Mutating a minibinder against a PPOX class F420-dependent oxidoreductase

The target, a PPOX class F420-dependent oxidoreductase from Microbacteriaceae: MAETDAKIVAAGAAIILQTQKRDGSWVATPVTPTLTGERILLLTAANSGKAKRIRNFPGVKVAAGTNSGKTTGPERLATARRLEGPDAEAGLSLIRKKHPVVFGVIIRMRYKITKLEPAVFELSDIRAAA

The starting binder: NSEEDERRLYSLLSEIYEELMREYSSKGRSEEVDAFLTFLQDRVIDIIEDGFDVSPEEIIAELKEMTRFFKELLDSQ

A model of the two together, with the target as the first chain:
Amino acid sequence: MAETDAKIVAAGAAIILQTQKRDGSWVATPVTPTLTGERILLLTAANSGKAKRIRNFPGVKVAAGTNSGKTTGPERLATARRLEGPDAEAGLSLIRKKHPVVFGVIIRMRYKITKLEPAVFELSDIRAAA
Amino acid sequence: NSEEDERRLYSLLSEIYEELMREYSSKGRSEEVDAFLTFLQDRVIDIIEDGFDVSPEEIIAELKEMTRFFKELLDSQ
């Protein structure tokens, strides 16, 4: 069930998000979920490898896990999509309300050498592997 | 050496984790600390997997600056 799968994946401190490289291998990173209704929103750096991998291969793997990247629950398949325009602005507003301190840090880092820009992704179609 | 650079980054993450857990674990701030540590871990893994597009020193400085801002903002609520 999609609702049950979403709660299973979001049960830990983080979601362990696996994104696929062109060579077929996977990179796993922990991301903080923001839950709003049945939607799961993720905040990440816009100019990141994860963002590039999702643009190329929106099929991802997700599982509940720890802030250090350890998986603690069952793996699920999902689709990740970068939000754009007004949808991204609404997503950022929701994330800011839930995680104002982390959001504030990211905004202050925007003009540093690494130029950390926020991007919002949404997970959908969360389902068990076949 | 990329292995040495990776060890430096993970060593710094471990130090930040211990510092924030020591300072904030008993103050009801666990969600903000968890979210921040998650973001840092995500950032470090992503940089290591994609390769460094800036020097390791610049990444280390970024992580330290982010941690300083985090503590400043968290303490000001």

All structures and binding outcomes here are computed predictions, not measurements.

How do Y17P, E49W and E58T together compare with the starting binder, the first incumbent? Binder Tyr17 grazes target Asn67, Glu49 forms a salt bridge with target Lys21 and rests on Val27, and Glu58 has no steady partner. The combination is predicted to weaken binding. Trp49 keeps only the Val27 contact, Thr58 meets target Ile113, and Pro17 has no lasting contact. Proline may disturb the first helix, but no single mutation can be blamed.

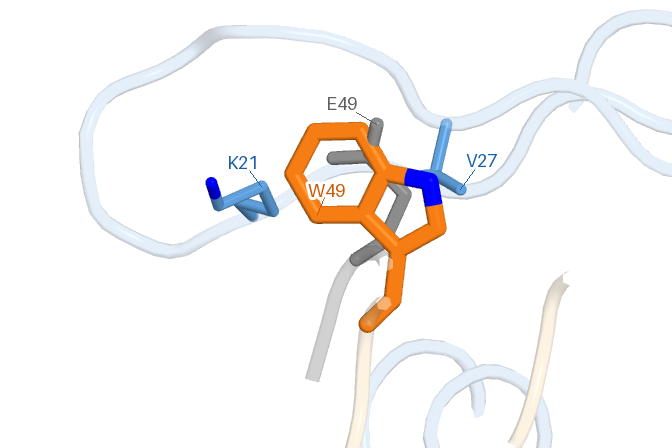
E49W beside target Lys21 and Val27, with the old side chain gray, the new one orange and target residues blue. Each close-up shows one of several predicted models, with close polar atoms joined by dashes; the text goes by what most predictions agree on, which may be fewer bonds.

What does E49I do alone, replacing the same glutamate beside target Lys21 and Val27? The score is essentially level, so the incumbent stays. Isoleucine still lies against Val27 but cannot pair with Lys21, which suggests that this salt bridge is dispensable.

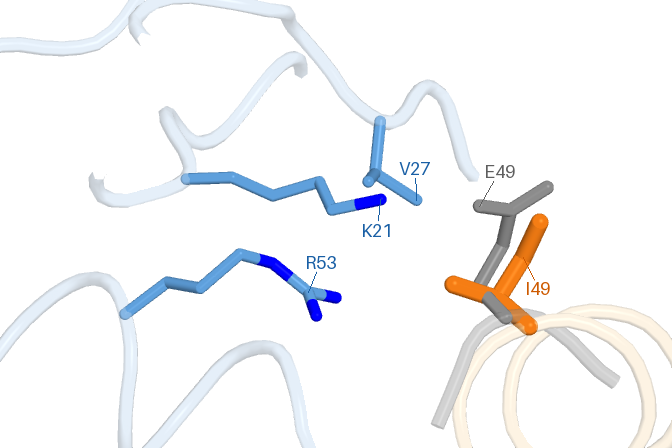
E49I with target Lys21, Val27 and Arg53.

How does the trio E32M, T38E and D46Y fare? Binder Glu32 touches target Val101, and Thr38 nestles against target Pro30, Val31 and Asn67. Binder Asp46 hydrogen-bonds to the backbone of target Gly49 and Lys50 and forms salt bridges with Lys50 and Arg53. The variant is far inferior by the score, and its placement is too uncertain to read contacts from. Crowding at position 38 or lost charge pairing at 46 could be responsible.

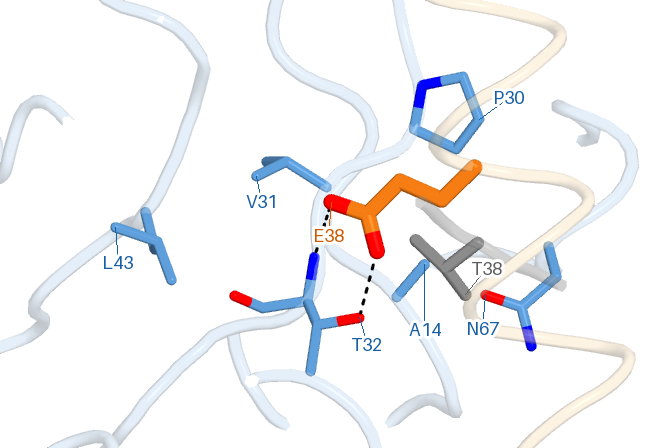
T38E among target Pro30, Val31, Thr32 and Asn67.

What follows from F36S, E65K and M66A? Binder Phe36 brushes target Val102 and Val105, Glu65 touches target Met109 and pairs with Lys112, and Met66 lies on target Val105 and Met109. These mutations are expected to hurt greatly, and no reliable binding arrangement emerges. Shrinking two hydrophobic side chains while putting a positive charge near Lys112 is a plausible cause, though the effects cannot be separated.

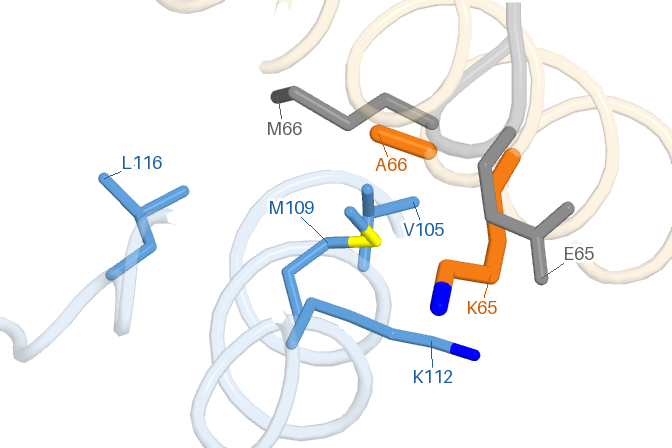
M66A and E65K overlaid on the incumbent's pose, with target Val105, Met109, Lys112 and Leu116.

What happens when L74V shortens a binder leucine resting on target Val101? Predicted binding is about unchanged, and the incumbent remains. Valine only skims Val101, so close packing here seems to contribute little.

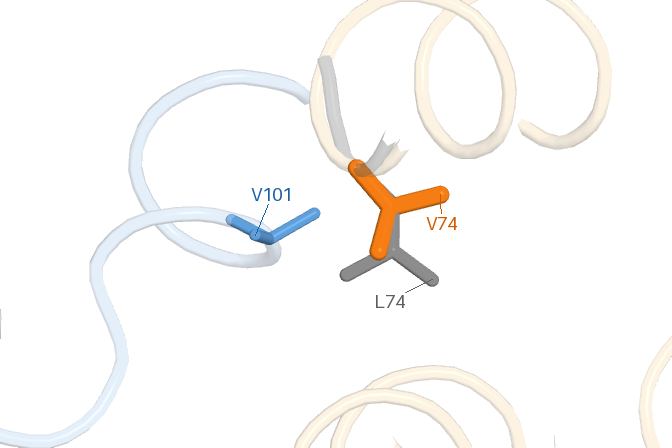
L74V next to target Val101.

What is the effect of D42V, where the binder's aspartate hydrogen-bonds to target Thr29 and forms a salt bridge with Lys50? This trial is inferior by the score. Valine leans on target Pro30 but makes neither polar interaction, and the binder also loses its salt bridges from Asp46 to target Arg53 and from Glu49 to target Lys21. A purely nonpolar group probably suits the surroundings of Lys50 poorly.

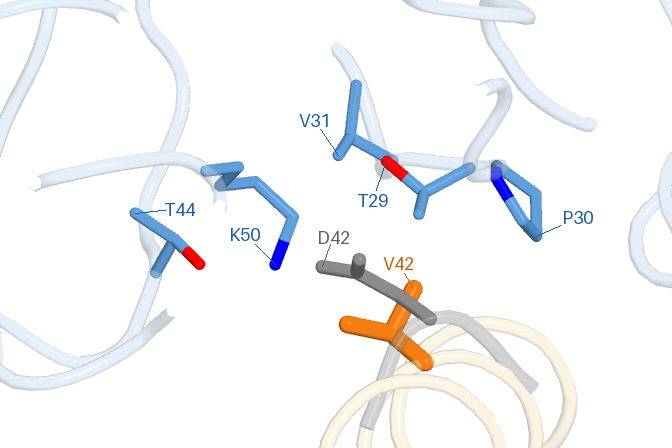
D42V with target Thr29, Pro30, Val31 and Lys50.

Does E49Q, removing the charge that pairs with target Lys21, change the prediction? Not appreciably, and the incumbent holds. Glutamine retains the contact with target Val27 without the salt bridge. Like isoleucine, it suggests that position 49 need not be acidic.

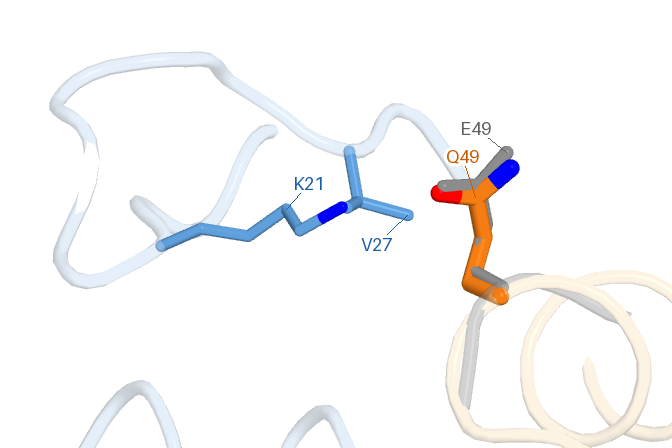
E49Q near target Lys21 and Val27.

Where do L37I, Q41S and E72I leave the design? Binder Leu37 touches target Asn67, Gln41 lies against target Pro30 and Ser68, and Glu72 pairs with target Arg108. The variant roughly ties the incumbent by the score and is not kept. Ile37 still touches Asn67, Ser41 hydrogen-bonds to that residue's backbone, and Ile72 loses contact with the target. The changes may each be minor, or they may cancel.

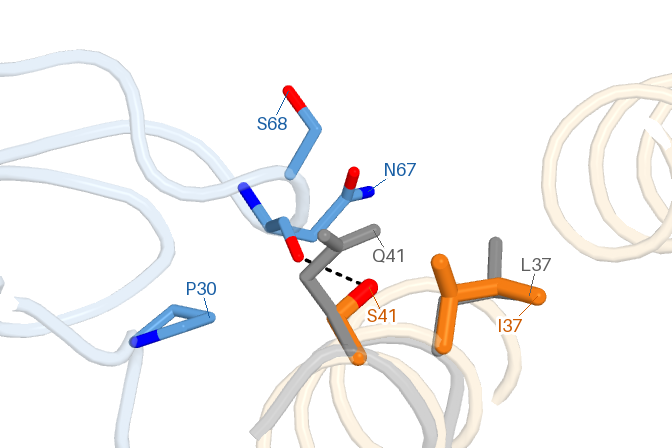
Q41S and L37I with target Pro30, Asn67 and Ser68.

What about D42S, at the aspartate that engages target Thr29 and Lys50? It is predicted to strengthen binding and becomes the incumbent. Serine sits against target Pro30 and hydrogen-bonds to both its backbone and Lys50. Read alongside valine, this suggests that the site rewards a small hydrogen-bonding group and does not require a charge.

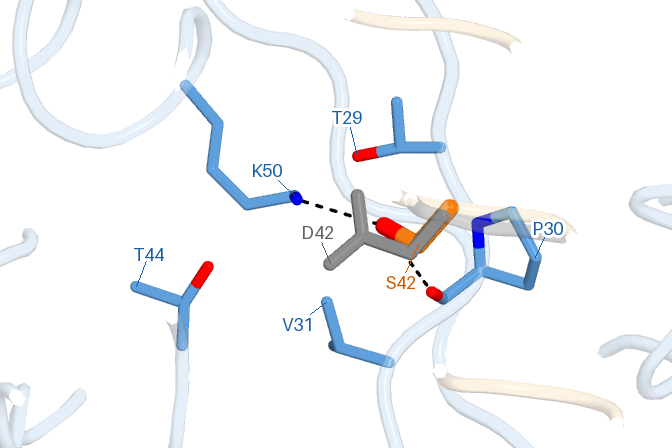
D42S with target Thr29, Pro30, Val31 and Lys50.

How do F39N, Q41N and M66E perform on top of Ser42? Binder Phe39 contacts target Ile106, Gln41 contacts target Pro30 and Ser68, and Met66 contacts target Val105, Met109 and Leu116. The variant is superior by the score, and all three mutations carry forward. Asn39 keeps Ile106 and adds a hydrogen bond to target Thr32. Asn41 keeps Ser68 and bonds to the backbone of target Asn67, while Glu66 stays on Met109. The new hydrogen bonds may explain the gain, but credit belongs to the group.

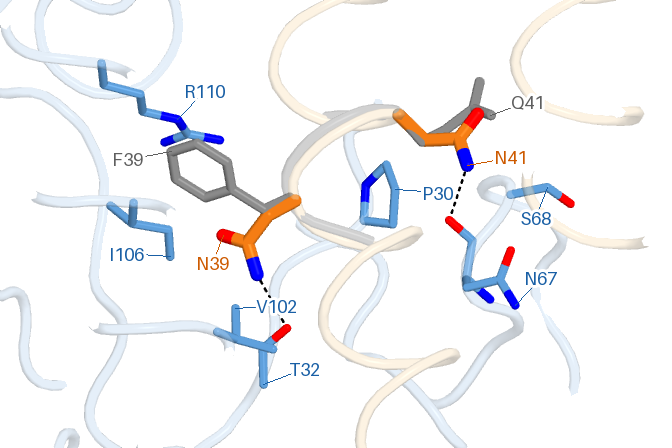
F39N and Q41N with target Pro30, Thr32, Asn67, Ser68 and Ile106.

What comes of A35V, where the binder's alanine now makes a backbone hydrogen bond to target Thr32? The mutation is expected to help, and it joins the incumbent. Valine packs against target Thr32, His99 and Val102. Its two extra methyl groups probably fill space that alanine leaves empty.

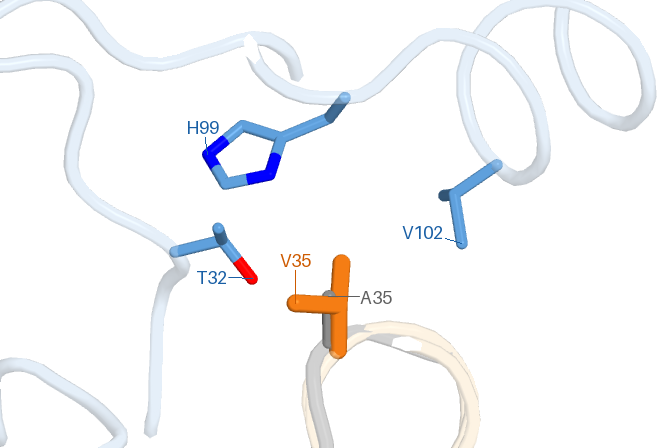
A35V among target Thr32, His99 and Val102.

How does I45M affect a binder position that rests on target Thr29? It makes little difference to the score and is set aside. The longer methionine also reaches target Pro30, while binder Asn41 loses its contact with target Ser68, perhaps an even trade.

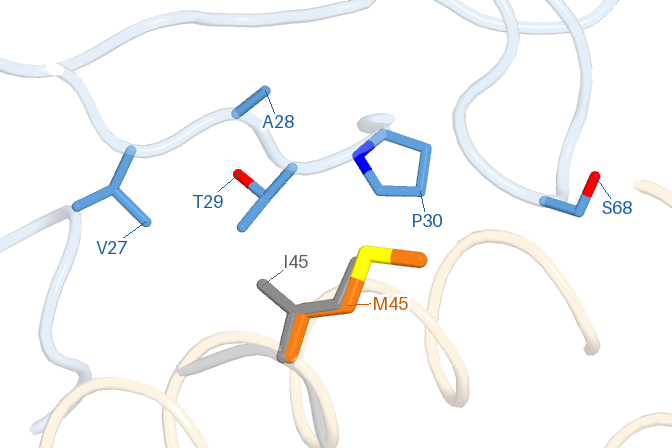
I45M with target Val27, Thr29, Pro30 and Ser68.

What does Y17F do by removing the hydroxyl from a binder tyrosine that only grazes target Asn67? Binding is predicted to weaken, so Tyr17 stays. Phenylalanine has no steady target contact, and binder Thr38, Arg43 and Val54 lose their respective contacts with target Thr32, Leu116 and Ile113. The faint original contact does not readily explain this result.

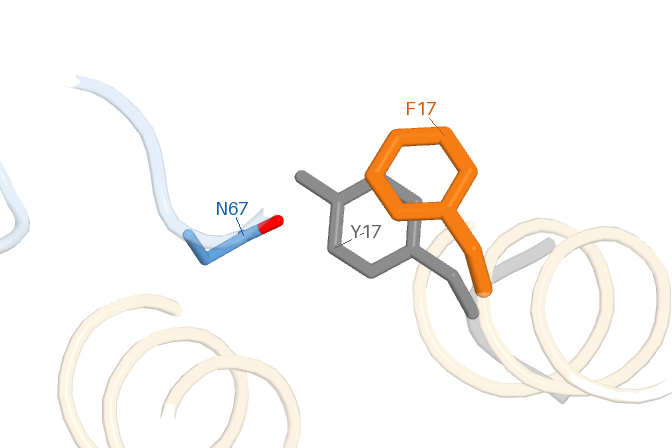
Y17F near target Asn67.

How do E49N, D50Y and F69L compare with the incumbent? Binder Glu49 touches target Val27 and pairs with Lys21, Asp50 pairs with target Arg53, and Phe69 covers target Val105, Arg108 and Met109. Together they are expected to hurt and are dropped. Asn49 retains only Val27, Tyr50 trades its salt bridge for packing and a hydrogen bond with target Lys52, and Leu69 keeps the same partners. Since position 49 tolerates other neutral residues, the lost Arg53 pairing or the smaller side chain at 69 seems the likelier cause.

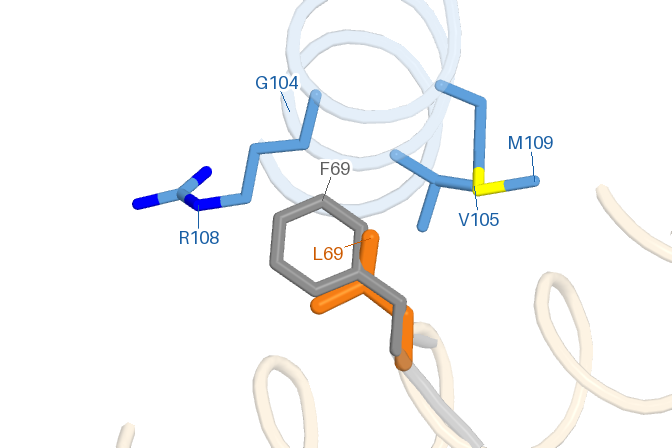
F69L with target Gly104, Val105, Arg108 and Met109.

What is the outcome of E66F? In the incumbent, binder Glu66 lies against target Val105, Met109 and Tyr111, and hydrogen-bonds to Tyr111. The score finds this variant far inferior, and Glu66 is retained. Phenylalanine contacts target Ile106, Met109 and Arg110, losing Val105 and Tyr111. Earlier incumbents have methionine here, so the rigid ring's bulk may matter as well as the missing hydrogen bond.

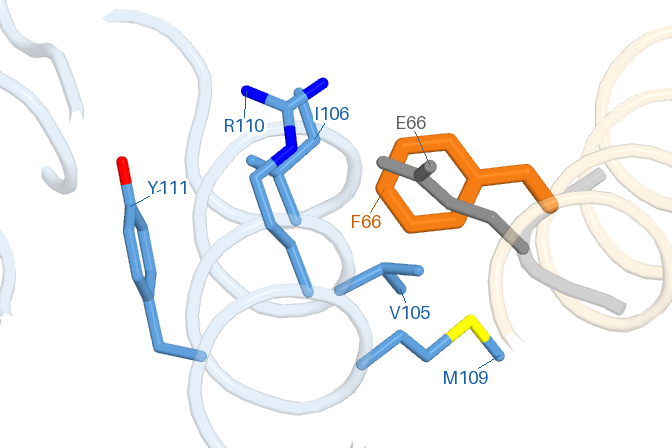
E66F among target Val105, Ile106, Met109, Arg110 and Tyr111.

What happens when L74F enlarges the binder leucine on target Val101? It is predicted to weaken binding and is not adopted. The ring makes only a glancing contact with Val101, and binder Thr38, Asn41 and Arg43 lose contacts elsewhere. Valine touches just as lightly without a penalty in the earlier design, so the extra bulk may be shifting the binder.

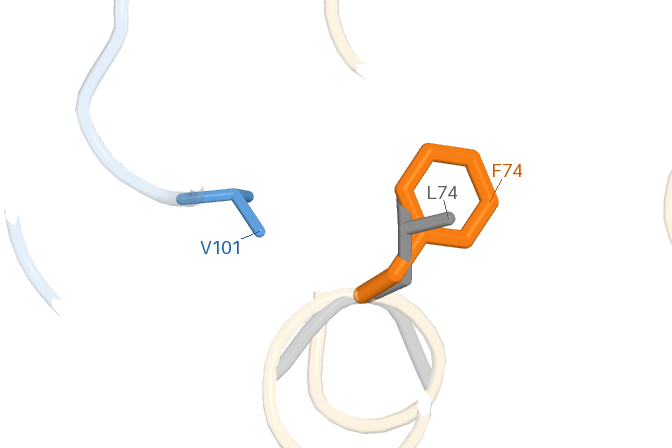
L74F next to target Val101.

The best design carries A35V, F39N, Q41N, D42S and M66E. It is far superior to the start by the score, and its interface is predicted with confidence.

Its sequence: NSEEDERRLYSLLSEIYEELMREYSSKGRSEEVDVFLTNLNSRVIDIIEDGFDVSPEEIIAELKEETRFFKELLDSQ

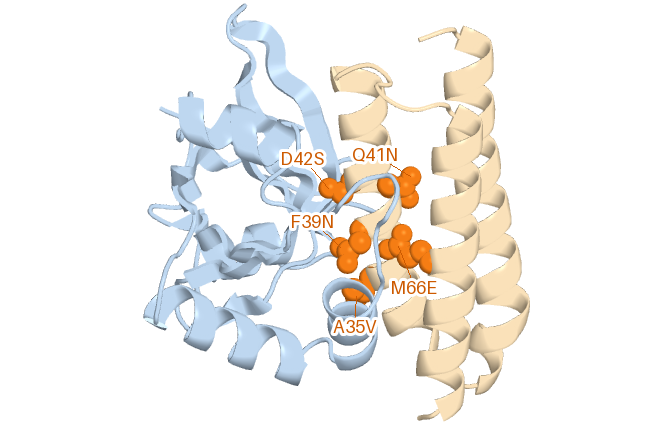
The whole final complex, with the target pale blue, the binder pale orange and side chains that differ from the start as orange spheres.

What does this target want from a binder? On the binder's second helix, the predictions favor a compact hydrophobic residue at 35, against target Thr32, His99 and Val102, and a small hydrogen-bonding residue at 42, between target Pro30 and Lys50. Each is supported by a single mutation. The best design also has Thr38 against target residues 30 to 32, Asp34 and Asn41 bonding to target Asn67, and Asp46 and Asp50 facing the target's basic Lys50 and Arg53 patch. Asn39 arrives with Asn41, and none of these residues is tested alone.

On the third helix, the predictions favor a slender, flexible side chain at 66, with glutamate reaching target Tyr111. Nearby, binder Glu62 hydrogen-bonds to the backbone of target residues 112 to 114, while binder Phe69, Phe70 and Leu73 cover the target helix around Val105. Binder positions 45 and 49 tolerate some substitution, and 74 accepts leucine or valine. The predictions argue against valine at 42 and phenylalanine at 17, 66 or 74. Less directly, they discourage giving up the acids at 46 and 50 or placing a positive charge at 65.